The target was nicotinic acid mononucleotide adenyltransferase from Bacteroidota.

Target sequence: MKTMINLVVVGFLMAFGAQAQSTSVYEKVGDQIKVTRYFENSDQVKEVGFFKDGKSHGQWTEYSASGEIRVEATYVEGKKEGAWFVWSDDRKTLHEVNYQANSIANHREWSLAQENLRVEK

Starting binder: MSARERLQELVERGEFSPEDKETLEGFFVEAVFAAMGDPEAFRRTIAKARNLLRELKPDDPEFVEEFVEAFAATAREAGRALAEALRRRR

A model of the two together, with the target as the first chain:
Amino acid sequence: MKTMINLVVVGFLMAFGAQAQSTSVYEKVGDQIKVTRYFENSDQVKEVGFFKDGKSHGQWTEYSASGEIRVEATYVEGKKEGAWFVWSDDRKTLHEVNYQANSIANHREWSLAQENLRVEK
Amino acid sequence: MSARERLQELVERGEFSPEDKETLEGFFVEAVFAAMGDPEAFRRTIAKARNLLRELKPDDPEFVEEFVEAFAATAREAGRALAEALRRRR
């Protein structure tokens, strides 16, 4: 069922970005479309998210090639919204960025170099 | 040149932001599903894409219509191919 959509959308995605060769799987879920994107030539999920009315909406999660969560994000009507959690490449720093319609309202960082995560008020 | 290849050329010429490409991708997939059996939904989705393109290229209506033509043709081809593939599965 999903193989032909992947083949056609991969052709379209080749025109849109540097990772146009990545495999994507689309599933219609009510009035939204769920997308699962994989790393090139891999069964490892790269990204999962939703579209509503053609725009990014709801929860989006990005993974590293090793399967660790790199980004947890929220969109509303295609705009960044709410708390975004982004890990540094070495996973020693977690960034929280709070968005209101693409604008940064505030941000915080936590360092995992110490045994316990500490949130500074 | 196929509709898909023409669409690829137009996307390159458009120099769209990654955010706008993501939105166009969402409209494209919606159009593919609609092309399988919901002509009204298809027309609505094409209209959404056209409106976005007019916002992004207000001074180039010829580009907008070329893009929309290739976009719609490609989505129809994909929808037909998907519908045919599903009929071959038993």

All structures and changes in binding described here were predicted by computation, and none was measured.

The first mutant combined K21W, G26T and E30F in the binder's second helix. K21 had grazed target F16, G26 target F51 and G54, and E30 target I33, D53 and G54. Predicted binding was unchanged, and the starting design remained the incumbent. The mutant could not be placed reliably on the target, so its contacts were uncertain.

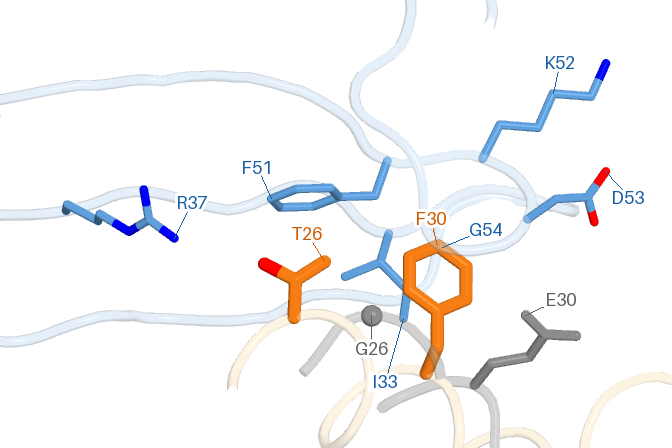
E30F and G26T near target I33, F51, D53 and G54, with old side chains gray, new ones orange and target residues blue. Dashes in these pictures mark polar contacts in a single prediction; the discussion ignores those that don't recur across predictions.

Next came R4V and F33M. Binder R4 had only brushed target G11, whereas F33 lay against target I5, K28 and I33. Predicted binding was weaker, with no dependable binding geometry. Trading a broad ring for a flexible chain may have loosened that patch, though R4V could also have contributed.

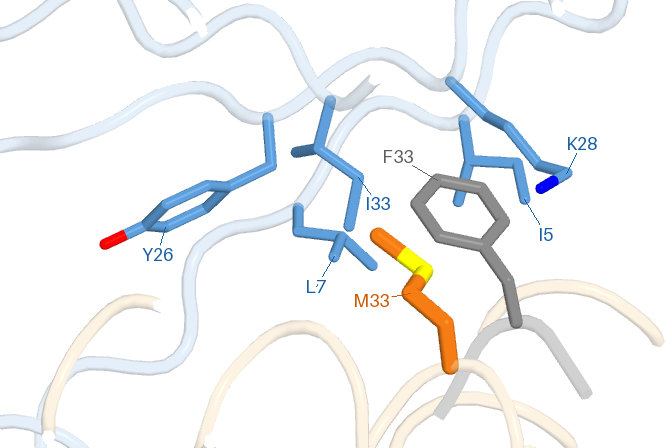
F33M with target I5, Y26, K28 and I33.

E19D, T23N and A85E altered residues at the fringe of the interface: E19 near target N102, T23 near target G54 and K55, and A85 near target M4. Predicted affinity rose, and this mutant became the incumbent. N23 settled against target K55, while D19 and E85 found no consistent partner and binder L86 left target M1. Asparagine may have suited the polar loop better, but the replacements were not tested separately.

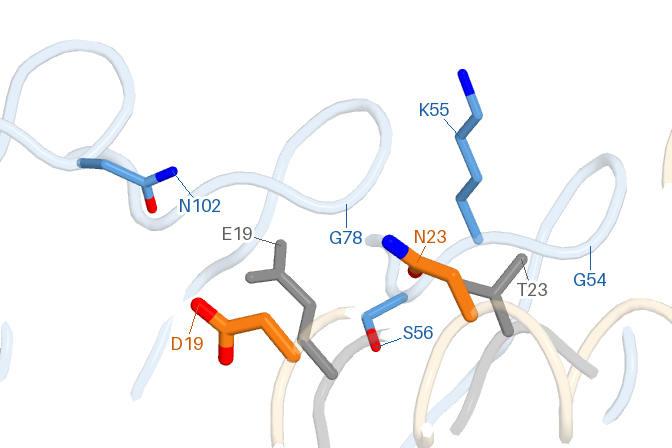
T23N and E19D with target G54, K55, S56, G78 and N102.

F28I and R89W followed. Binder F28 had rested on target L13 and F16, and R89 had no regular partner. Predicted binding stayed level, so neither was kept. I28 retained only target F16, and W89 stayed unengaged. Elsewhere binder R4 left target F12, while D19 formed a salt bridge with target K80 and N23 a hydrogen bond to the backbone of target G78, so gains and losses may have cancelled.

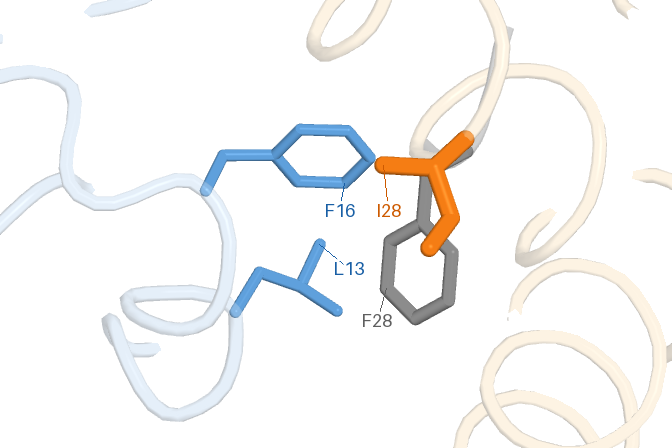
F28I with target L13 and F16.

Another mutant joined V11F, N23S and F28Y. V11 had sat against target A15 and F16, N23 against target K55, and F28 against target L13 and F16. The modelled interaction got weaker. F11 held only target F16, S23 merely skimmed target G54, and Y28 hardly reached target F12. Binder R4 and F33 also lost target F12 and Y26, respectively. Serine may have been too short, and tyrosine's hydroxyl unwelcome on a greasy surface.

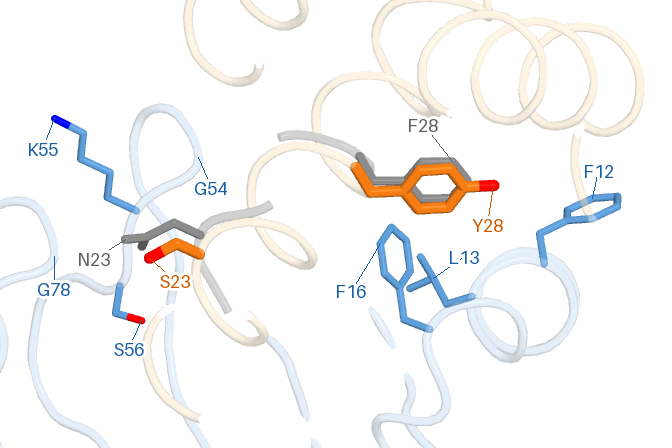
F28Y and N23S with target F12, L13, F16 and G54 to S56.

V29A, made alone, trimmed a side chain that met target Y26 and I33. Predicted binding did not shift, and valine stayed. Alanine still reached target Y26, suggesting that this position's contact with target I33 was dispensable.

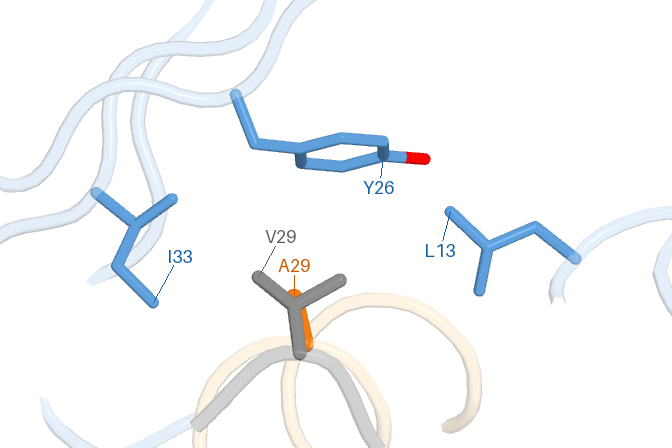
V29A with target L13, Y26 and I33.

Q8A and E30L were then paired. Q8 had leaned on target A15, and E30 had hydrogen-bonded to the backbone of target G54. Predicted binding was improved, and both were carried forward. A8 kept target A15, and L30 nestled against target I33 and D53. The links from binder D19 to target K80 and from N23 to target G78 reappeared, while binder F33 lost target Y26. Leucine plausibly helped by covering a hydrophobic residue and removing a negative charge beside an aspartate, though Q8A may have shared the credit.

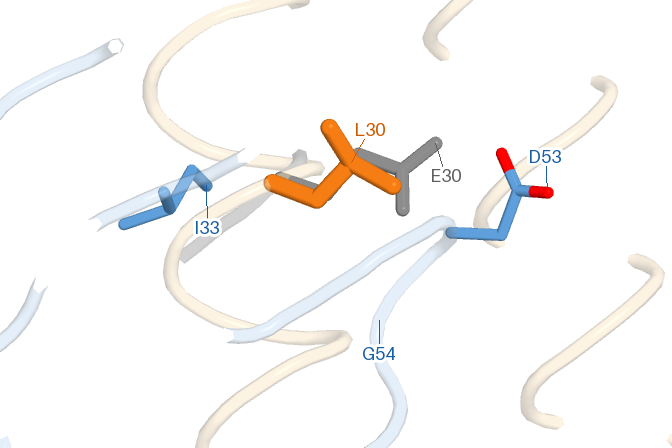
E30L with target I33, D53 and G54.

K21E, E77M and E85Q came together. K21 had skirted target F16, while in the binder's fourth helix E77 lay along target F12 and E85 along target M4. This combination was predicted to impair binding. E21 stayed marginal, and M77 and Q85 had no lasting contacts. The fourth helix may have lost some grip, but the charge reversal at position 21 could not be ruled out.

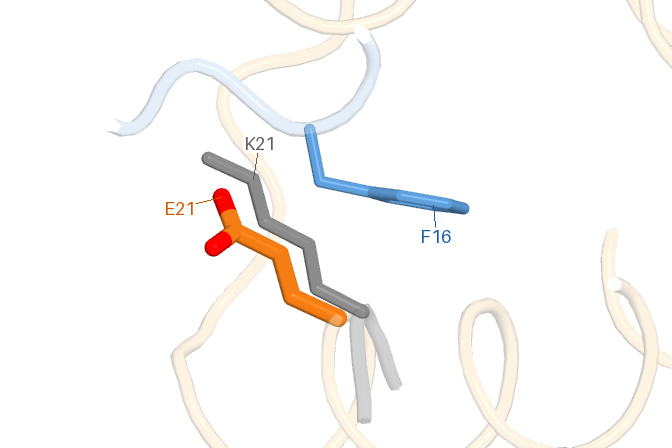
K21E with target F16.

E77N and L86M replaced residues touching target F12 and target M1 and M4, respectively. Predicted affinity was about the same, and the incumbent stood. Neither new side chain engaged the target, while binder F33 regained target Y26 and E25 lost target L13. Losing the contact at position 77 was therefore probably not enough to explain the previous result.

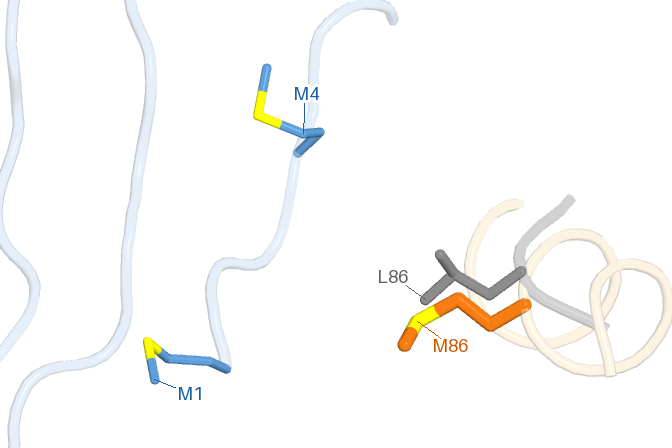
L86M with target M1 and M4.

N23H was combined with F33L. In the incumbent, N23 hydrogen-bonded to target S56 and to the backbones of target S56 and G78, and F33 covered target I5, K28 and I33. Predicted affinity fell sharply. H23 kept target G78 but lost S56, and L33 no longer reached target K28. Binder E25 also left target L13, and E22 came close to the like-charged target E47. Histidine probably could not reproduce the small amide's bonding pattern, and leucine offered less surface than the ring; either could have dominated.

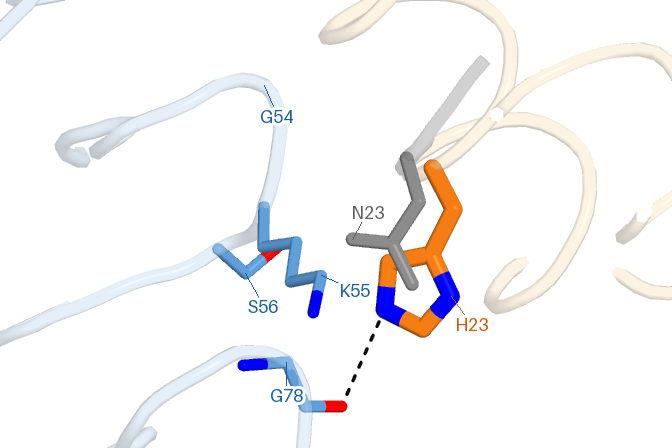
N23H with target G54, K55, S56 and G78.

E22Q was tested by itself. Binder E22 had formed a salt bridge with target R37 and lain against target F51 and W60. Predicted binding was stronger, making this the new incumbent. Q22 gave up the salt bridge but kept both aromatic contacts and hydrogen-bonded to target S56. Binder E25, already paired with target R37 in the starting design, gained contact with target F51. A neutral amide was probably easier to bury beside the rings and avoided repulsion from target E47.

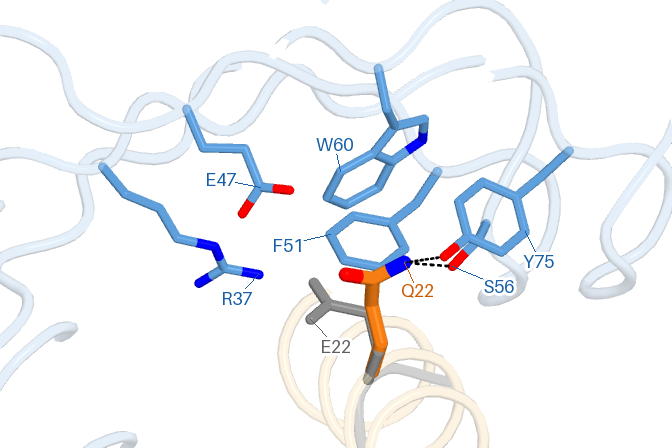
E22Q with target R37, E47, F51, S56, W60 and Y75.

The next mutant carried K21R, L30M and R90Q. K21 had been just within reach of target F16, L30 had met target I33 and D53, and R90 had been free. Predicted binding was much as before, and none was adopted. R21 only skimmed target A15 to G17, Q90 stayed free, and M30 kept target D53 but lost I33. Position 30 seemed able to accept another nonpolar chain.

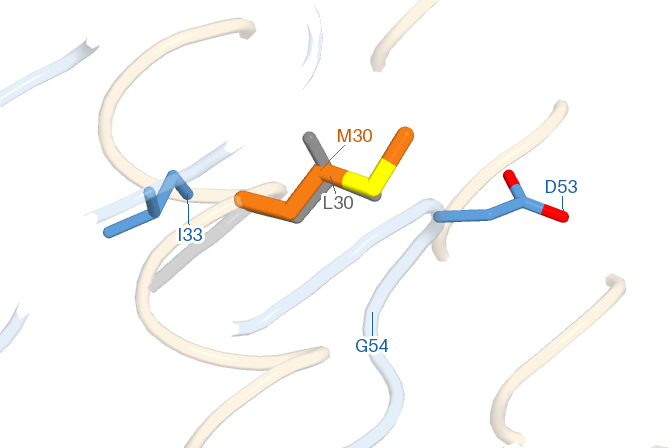
L30M with target I33, D53 and G54.

L7Y and E85D changed a leucine lying on target A15 and F16 and a glutamate lying on target M4. The modelled interaction held steady, leaving the incumbent in place. Y7 retained target F16, D85 only brushed target N6, and binder A8 lost target A15. The lost contacts apparently mattered little.

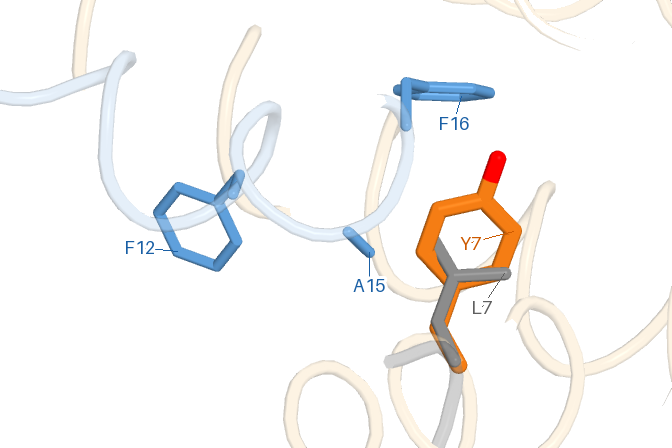
L7Y with target F12, A15 and F16.

N23Q, G26H and V29F each enlarged a residue in the second helix. N23 had been bonded to target S56 and G78, G26 had sat just off target F51 and G54, and V29 had met target Y26 and I33. Predicted binding was greatly reduced, and no trustworthy complex emerged. The added bulk may have crowded the target's sheet, and glutamine may have overshot asparagine's partners, but no single cause could be assigned.

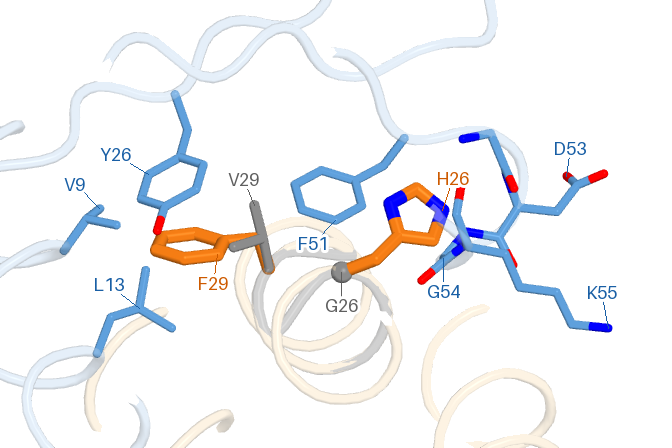
V29F and G26H, laid onto the incumbent's pose, with target L13, Y26 and F51 to K55.

L24I reshaped a side chain resting on target F16. Predicted binding was unchanged, and leucine was retained. Isoleucine made the same contact, suggesting that either branched hydrophobe would serve.

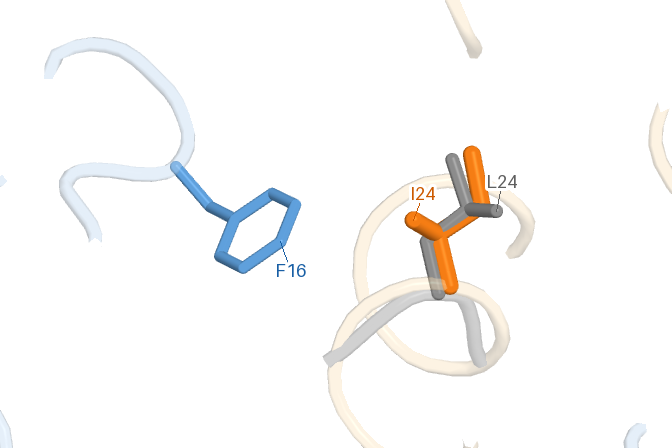
L24I with target F16.

A78L enlarged a residue facing target F12. Predicted affinity neither rose nor fell, so alanine stayed. L78 met the same ring while binder T74 lost it, perhaps just exchanging one contact for another.

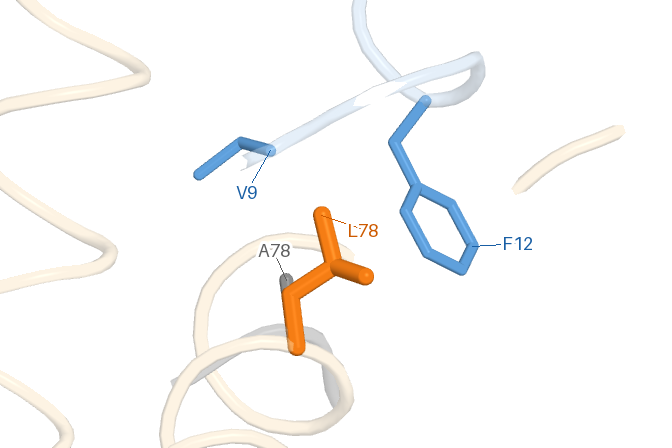
A78L with target V9 and F12.

The best design overall was the E22Q mutant, which also carried Q8A, E19D, T23N, E30L and A85E. Its predicted binding was far stronger than the starting design's, and its interface was modelled with confidence.

Final binder: MSARERLAELVERGEFSPDDKQNLEGFFVLAVFAAMGDPEAFRRTIAKARNLLRELKPDDPEFVEEFVEAFAATAREAGRALAEELRRRR

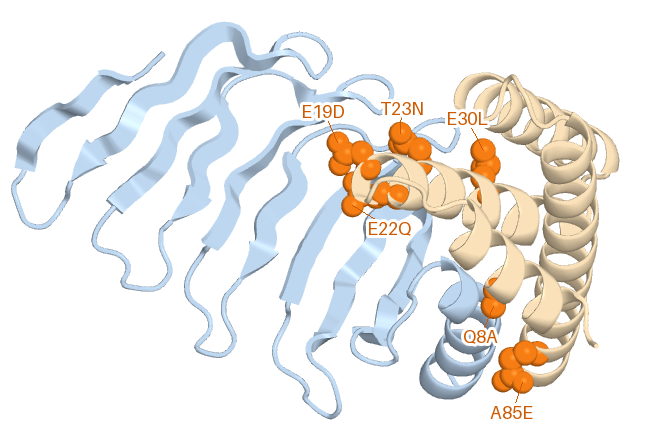
The final complex, with the target pale blue, the binder pale orange and side chains differing from the start as orange spheres.

The predictions favored a largely nonpolar face against the target's helical F12, L13, A15 and F16, supplied by binder L7, V11, L24, F28 and F71, with the fourth helix extending to target M4 and I5. Against the target's sheet, they favored a small hydrophobe at binder position 29, a nonpolar chain at 30 and phenylalanine at 33, together covering target Y26, K28 and I33.

The polar patch favored neutral amides: Q22 beside target F51, W60 and S56, and N23 bonding to target S56 and G78. Of the adopted replacements, only E22Q was shown to help on its own. Binder D19 and E25 supplied acids for target K80 and R37. The predictions argued against an acid at binder position 22, and probably at 30, near target E47 and D53. With less certainty, since these came in combinations, they also disfavored replacing binder N23 or F33, putting tyrosine at 28, or enlarging 26 and 29 together.